The target is a bacterial VOC domain-containing protein.

Target sequence: MKDAPLHLRFHHMGLAVRSDETAAEFLTWMGYVCGPLVYDLEQDVRLRMCEKTGAPSVEIVTFGKGDGPLSQMLKRFDQLIYHTCYEVDDRDRALVSLENSGFRVTLASPPRPAILFGGRLVSFHLVPGFGLIELLSAQ

Starting minibinder sequence: MATFVFVFKSRDAAEEFLAALREYYGDDPDVTIDADFSEPDESGRWPIVVDMSEDQFAGLIRYLAEELGLDTAEEVWEHYEGWAIYAPNPR

Backbone model:
Amino acid sequence: MKDAPLHLRFHHMGLAVRSDETAAEFLTWMGYVCGPLVYDLEQDVRLRMCEKTGAPSVEIVTFGKGDGPLSQMLKRFDQLIYHTCYEVDDRDRALVSLENSGFRVTLASPPRPAILFGGRLVSFHLVPGFGLIELLSAQ
Amino acid sequence: MATFVFVFKSRDAAEEFLAALREYYGDDPDVTIDADFSEPDESGRWPIVVDMSEDQFAGLIRYLAEELGLDTAEEVWEHYEGWAIYAPNPR
Repeated sequence: MKDAPLHLRFHHMGLAVRSDETAAEFLTWMGYVCGPLVYDLEQDVRLRMCEKTGAPSVEIVTFGKGDGPLSQMLKRFDQLIYHTCYEVDDRDRALVSLENSGFRVTLASPPRPAILFGGRLVSFHLVPGFGLIELLSAQ
Repeated sequence: MATFVFVFKSRDAAEEFLAALREYYGDDPDVTIDADFSEPDESGRWPIVVDMSEDQFAGLIRYLAEELGLDTAEEVWEHYEGWAIYAPNPR
């Protein structure tokens, strides 16, 4: 039996914005296809996945219904790319591999289902010197 | 330095976390804490906004685990029923 490969596969960049329309218009001009706006109850944000073959995907993240964590962050920032996401076959093995390679990784957000990805689990981790990474479970 | 937004599902958990946060940092001039618990946000959650370094965030999670008698960061977040998001300071 062959061991399952352990690798982090880039999935998307998370772009936090106050209004998704300008970001989606720019990405469309760049040749992306931007999906519909989807509400994520767990995070209280609205999301649009924008994709282009051969280019990094962009997840547009904007305000939900309340003053959730994105609302608090965007009081201090006009917009920002605030995380990168990687698909993983085995979250625990990926985290061990990161630490064995010398990176300190601190859990910021424990695994939760993500509506935009069909309920697949996502978790967020801080990598000092790089920033916030998201690990997305393969289904 | 970065901005962390800590989010909690209950006021009691947010107040417990805030108390521990203030105890851990004491009078550190580089740490700014902004919390207002007069009412929850519109999703019924309780945010705390903190400016601190990435190392201070990692240290805080270890401190909380130790104070609570827990072994892992995941157990800390399960205790508080909370999470954090991170952004670098715009300055």

All structures and changes in binding described here were predicted by computation, and none was confirmed by measurement.

## Design 1

The mutation A84→V altered the binder's fourth strand, where alanine shared a backbone hydrogen bond with target A108. It was expected to hurt binding. Valine kept that bond, packed against A108 and added a backbone hydrogen bond to target S109, so the contacts did not explain the loss. The starting design remained the best so far.

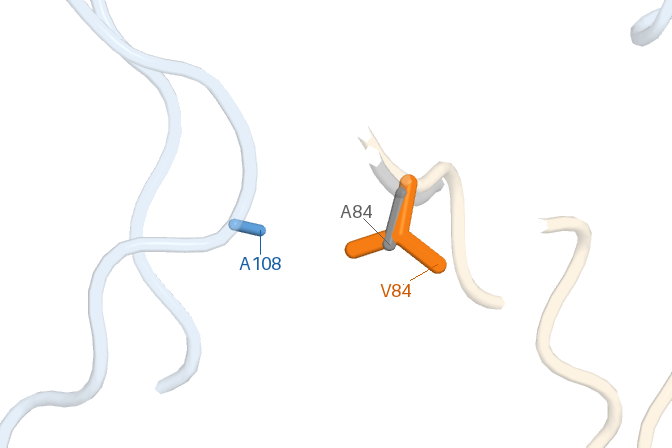
A84→V beside target A108, with the old side chain in gray, the new one in orange and target residues in blue. In every panel, a dashed line is a polar contact in that particular model; the discussion ignores those that don't recur across predictions.

## Design 2

P47→L replaced a proline in the third strand that only grazed target Q72. This was expected to help, and it was carried forward. Leucine lay against target G68 and P69, while binder E42 gained a backbone hydrogen bond with target D67. The longer nonpolar side chain probably filled space that proline left open and helped seat the neighboring loop.

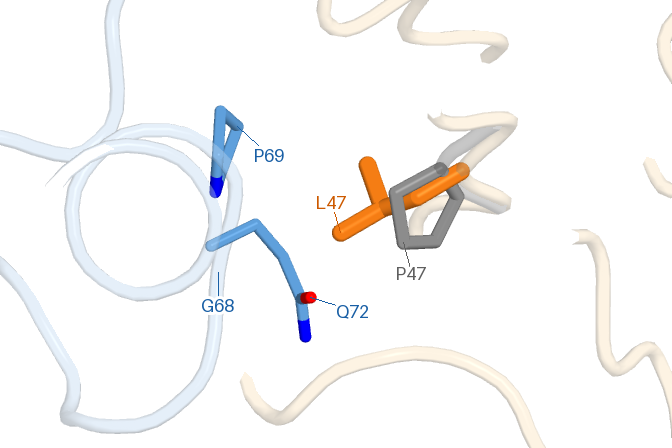
P47→L with target G68, P69 and Q72.

## Design 3

W46→Y changed a third-strand residue with no lasting target contact. Predicted binding was about the same as for the best design so far, and tryptophan stayed. Tyrosine did not engage the target either, which likely explained the indifference.

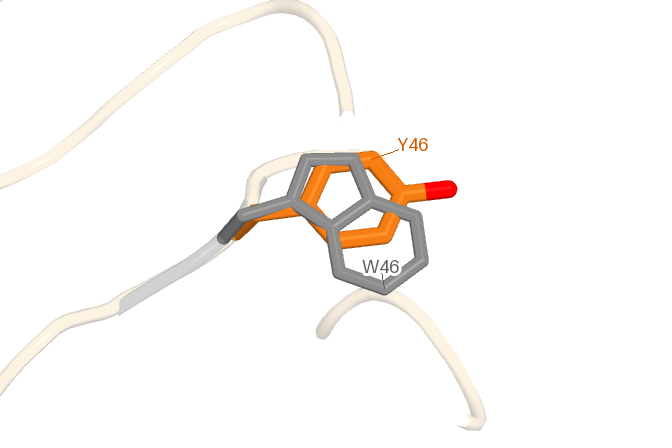
W46→Y, with no target residue near enough to draw.

## Design 4

D41→G/S43→D/A84→V combined two loop mutations with the strand mutation tried earlier. Binder D41 had touched target G68 and sat near target D44, S43 had hydrogen-bonded to D44, and A84 had paired with target A108.

The set was expected to hurt and was dropped. Glycine lost the loop contacts, the new aspartate faced the like charge of target D44, and binder E42 lost its bond to target D67. Repulsion was a plausible cause, though valine had also been unfavorable alone.

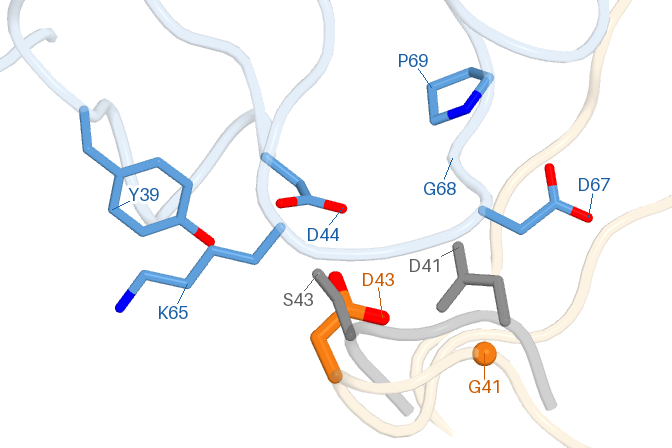
S43→D and D41→G near target D44, K65, D67 and G68.

## Design 5

F57→E exchanged a ring in the second helix that rested on target T106, A108 and L126. The mutation was expected to hurt badly and was rejected. Glutamate barely reached those residues, and binder I61 also came away from T106. A charged group was probably a poor substitute for an aromatic ring on this largely nonpolar patch.

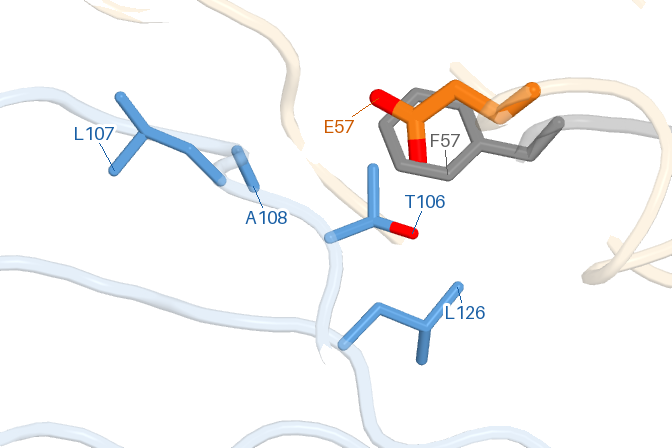
F57→E with target T106, L107, A108 and L126.

## Design 6

One residue along that helix, A58→L enlarged an alanine that lightly touched target T106. It was expected to make little difference and was not kept. Leucine reached target R104, T106 and P128, but binder A73 lost contact with target L107, perhaps offsetting the gain.

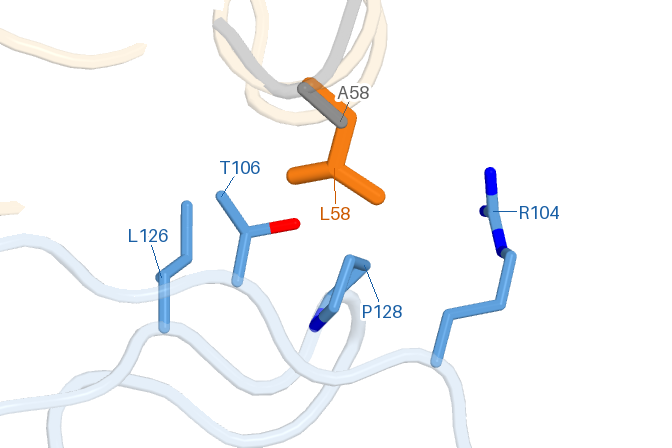
A58→L with target R104, T106, L126 and P128.

## Design 7

S43→A removed the hydroxyl from a loop serine that touched and hydrogen-bonded to target D44. The change was expected to help, making this the best design so far. Alanine packed against target D44 and K65, and binder P90 gained contact with target R76. An exposed hydrogen bond competes with water, so a snug methyl group may have been worth more here.

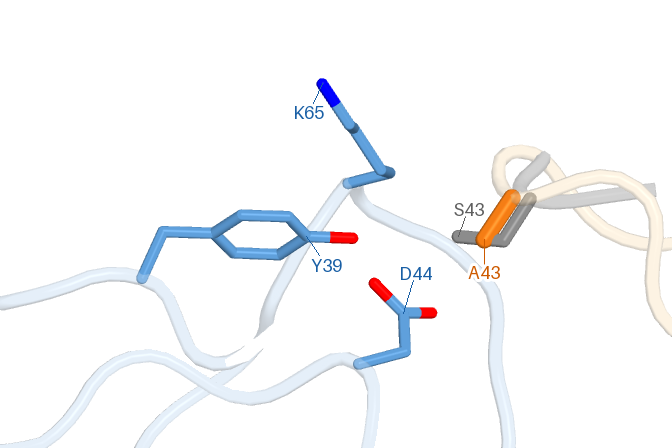
S43→A with target Y39, D44 and K65.

## Design 8

In R45→Y/L47→I/G82→V, the loop arginine had hydrogen-bonded to the backbone of target L41 and E42. L47 had covered target G68 and P69, and G82, in the fourth strand, had brushed target P110.

Together they were expected to hurt severely, and none was retained. The binder shifted on the target. Tyrosine met target D44, isoleucine traded P69 for Q72, and valine found no stable partner. Binder E42 lost its bond to target D67, suggesting a displaced loop, but no single mutation could be blamed.

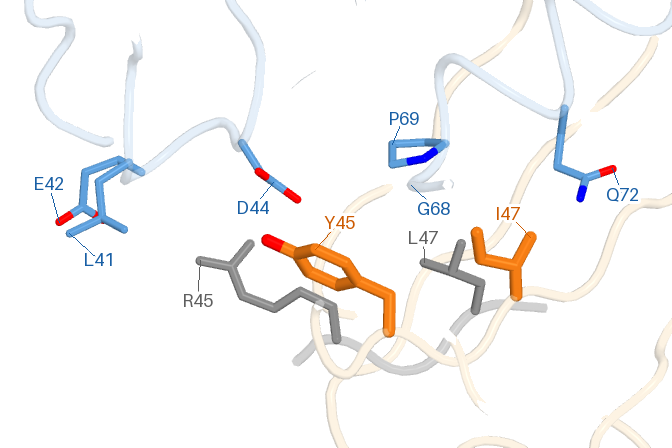
L47→I and R45→Y near target L41, E42, D44, G68, P69 and Q72.

## Design 9

A73→W/A84→P/P88→K altered the third helix, where A73 touched target L107, and the fourth strand, where A84 paired with target A108 and P88 skimmed target F77 and L80.

This combination was expected to hurt greatly and was discarded. No reliable binding arrangement emerged, so the new contacts were unknown. Proline lacks the backbone hydrogen used in strand pairing, and tryptophan may have been too bulky, but neither idea was tested separately.

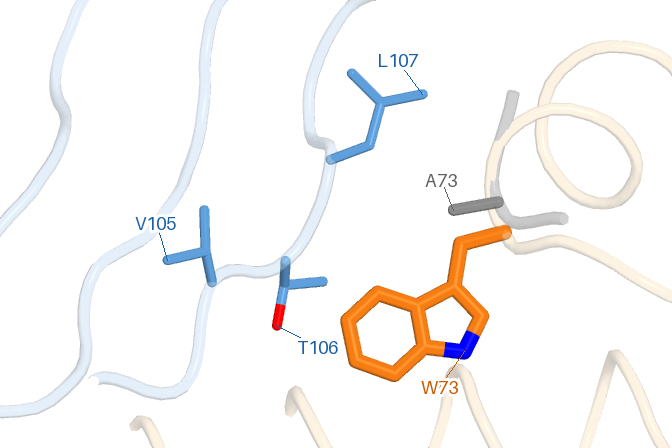
A73→W with target V105, T106 and L107.

## Design 10

V5→F enlarged a first-strand residue lying against target P69 and Q72. The larger side chain was expected to hurt, so valine stayed. Phenylalanine added target M73, but binder E42 lost its contacts with target K65 and D67. The ring may have nudged the nearby loop out of position.

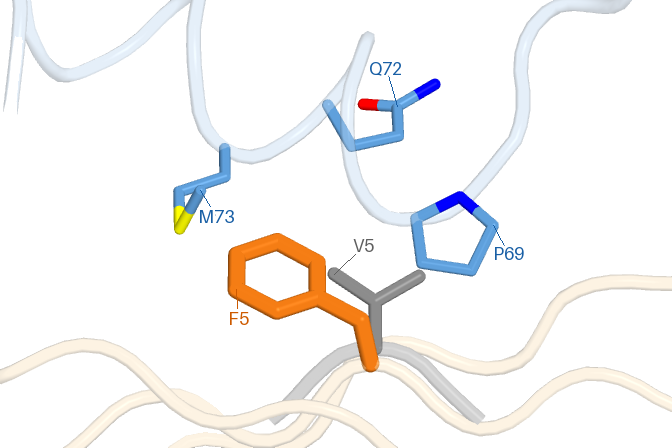
V5→F with target P69, Q72 and M73.

## Design 11

F4→Y/R45→Q/L47→Y changed a first-strand contact with target L126, the arginine bonded to the backbone of target L41 and E42, and the leucine on target G68 and P69.

The three were expected to hurt and were set aside. Both tyrosines preserved the old packing, and Y47 added a hydrogen bond to the G68 backbone. However, glutamine lost the arginine's bonds, and the link between binder E42 and target D67 broke again. Those losses may have outweighed the gain.

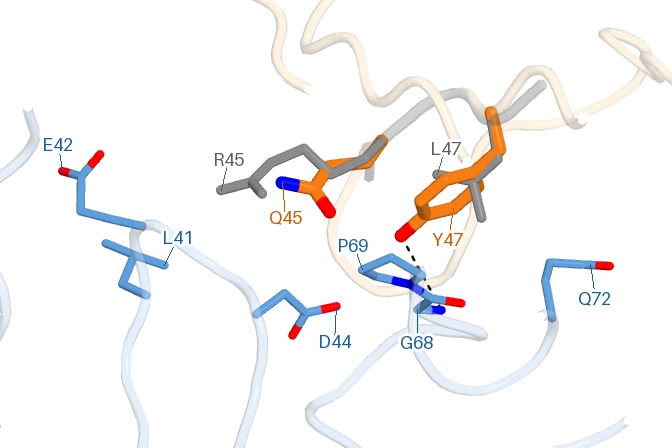
L47→Y and R45→Q near target L41, E42, D44, G68, P69 and Q72.

## Design 12

L68→N swapped a second-helix leucine that made no consistent target contact. Expected neither to help nor to hurt, it was not adopted. Asparagine also stayed clear of the target, so the added polarity probably mattered little to the interface.

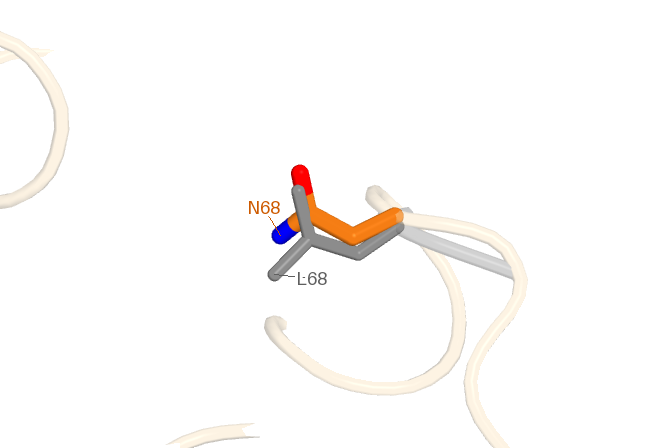
L68→N, with no target residue close enough to show.

## Design 13

R45→N/R62→E/I85→M replaced two arginines and a fourth-strand isoleucine. R45 had bonded to the backbone of target L41 and E42, R62 in the second helix had sat near the like-charged target R104, and I85 had touched target P69 and M73.

The combination was expected to help, and all three mutations were carried forward. Flexible methionine kept both contacts and added target L70, while N45 and E62 had no steady partners. Fuller nonpolar packing and relief of charge repulsion were both plausible reasons, but their shares could not be separated.

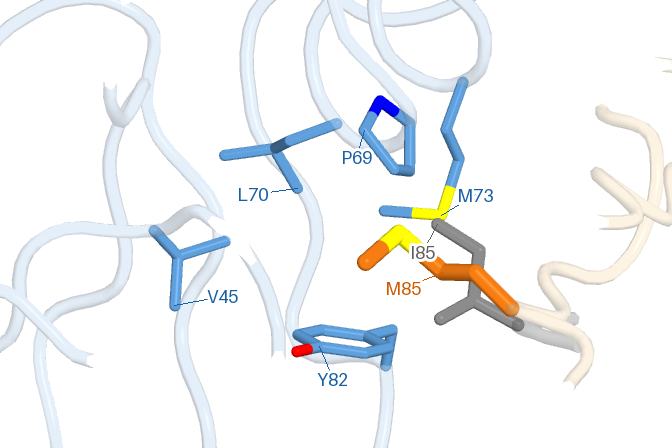
I85→M with target V45, P69, L70, M73 and Y82.

## Design 14

A43→P/E74→Q/N89→Y changed the loop alanine on target D44 and K65, a third-helix contact with target L107, and a loop residue grazing target R76 and F77.

These mutations were expected to hurt substantially and were abandoned. Glutamine kept L107 and tyrosine leaned on R76, but proline lost K65 and binder L47 left target P69. Proline's rigidity may have reshaped the loop, although it was not tried alone.

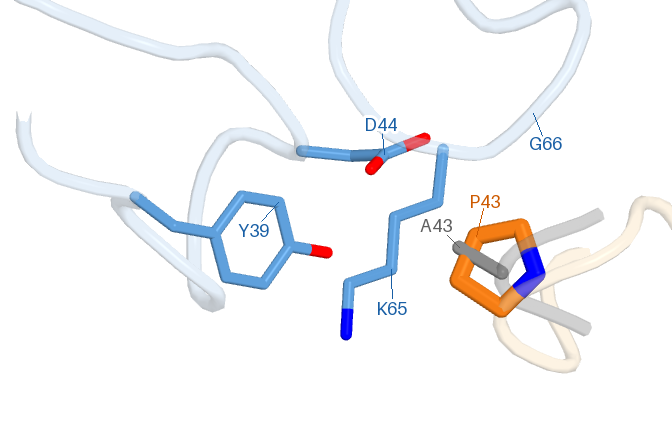
A43→P with target Y39, D44, K65 and G66.

## Design 15

D41→S removed a loop charge that sat near target D44 and touched target G68. Essentially no effect on binding was expected, and aspartate stayed. Serine only brushed target D67, so any relief from repulsion may have been cancelled by lost packing.

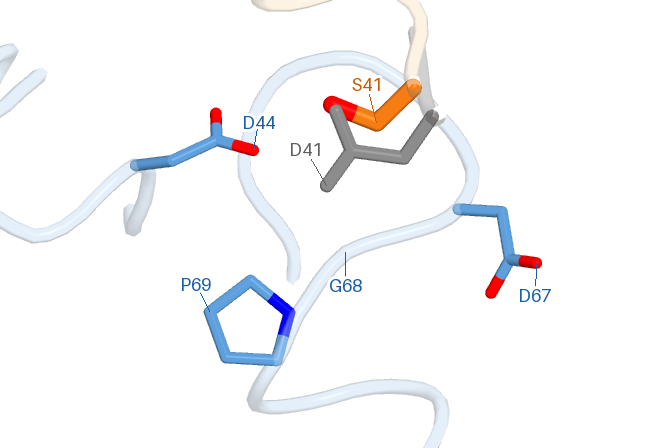
D41→S with target D44, D67, G68 and P69.

## Design 16

P88→A replaced the fourth-strand proline that lightly touched target F77 and L80. It was expected to hurt and was left out. Alanine still grazed F77, while binder V5 lost target M73 and binder T3 gained it. These small shifts did not clearly explain the result, though proline may have helped hold the backbone's shape.

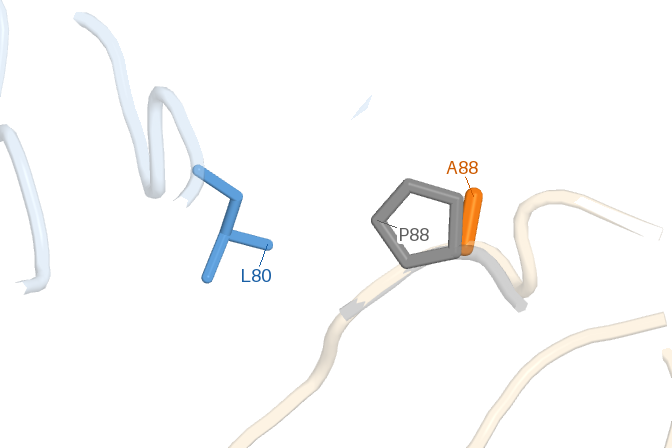
P88→A beside target L80.

## Design 17

D51→W replaced a third-strand aspartate that formed a salt bridge with target R76. Binding was expected to stay about level, and the mutation was not kept. Tryptophan packed against R76, and binder T3 lost its hydrogen bond to that residue. Aromatic rings can sit favorably against arginine, which perhaps made up for the lost polar bonds.

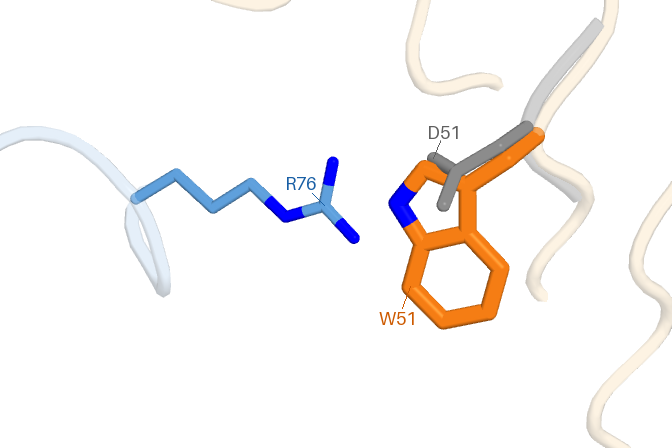
D51→W beside target R76.

## Design 18

In F57→H/E74→M/A84→L, the phenylalanine had covered target T106, A108 and L126, the glutamate had touched target L107, and the alanine had paired with target A108.

The set was expected to hurt and was rejected. Methionine added target P110 and P111, and leucine made the same contacts as valine had at position 84. Histidine, however, scarcely reached T106 and L126. Weaker packing there would fit the result for F57→E, but the enlarged residue at 84 could also have contributed.

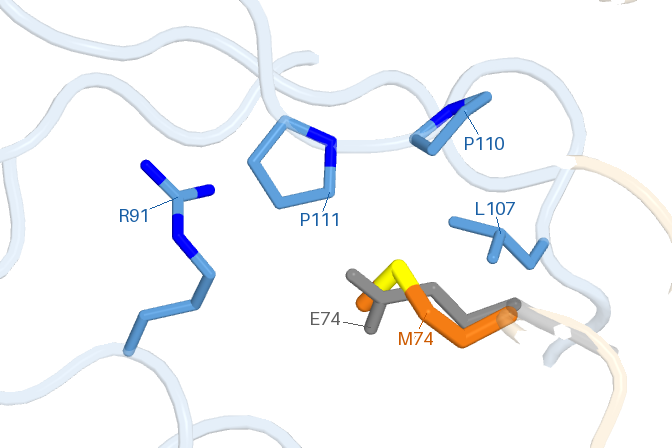
E74→M with target R91, L107, P110 and P111.

## The resulting binder

Design 13 was the best overall, carrying S43→A/R45→N/P47→L/R62→E/I85→M. Its interface was modelled with confidence, and it was predicted to bind far better than the starting design.

Final sequence: MATFVFVFKSRDAAEEFLAALREYYGDDPDVTIDADFSEPDEAGNWLIVVDMSEDQFAGLIEYLAEELGLDTAEEVWEHYEGWAMYAPNPR

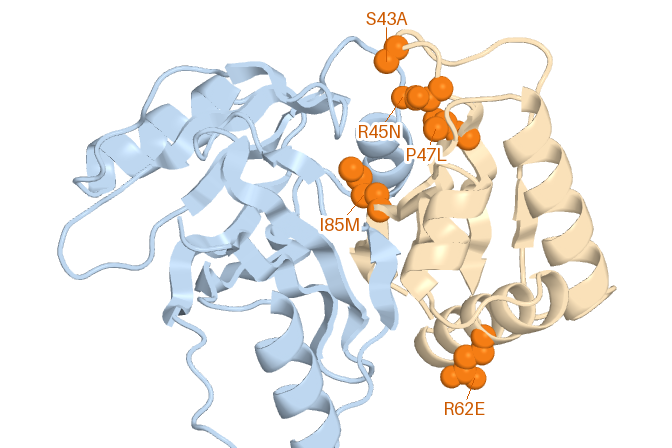
The final complex, with the target in pale blue, the binder in pale orange and the mutated side chains as orange spheres.

## What the predictions favored

The predictions favored nonpolar cover on two target patches. On the strands around target T106, A108 and L126, binder position 57 did best as phenylalanine, and designs with a charged or polar residue there fared worse. Around target G68, P69, L70 and M73, the preferred binder residues were leucine at 47, valine rather than phenylalanine at 5, and methionine at 85, though methionine was tested only in combination. Binder W77, W83 and Y86 also lined the interface but were never varied.

Backbone pairing joined binder A84 to target A108 and binder E42 to target D67. The predictions favored alanine at both 84 and 43, and proline at 88. Every design with a larger residue at 84 did worse, as did the combinations placing aspartate or proline at 43 and those that broke the bond to D67.

Avoiding a positive charge at binder position 62, near target R104, may also have helped. Binder positions 41, 46, 51, 58 and 68 tolerated the single substitutions tried. Extra contacts alone did not ensure better predicted binding, and added bulk was best avoided where it disturbed the existing fit.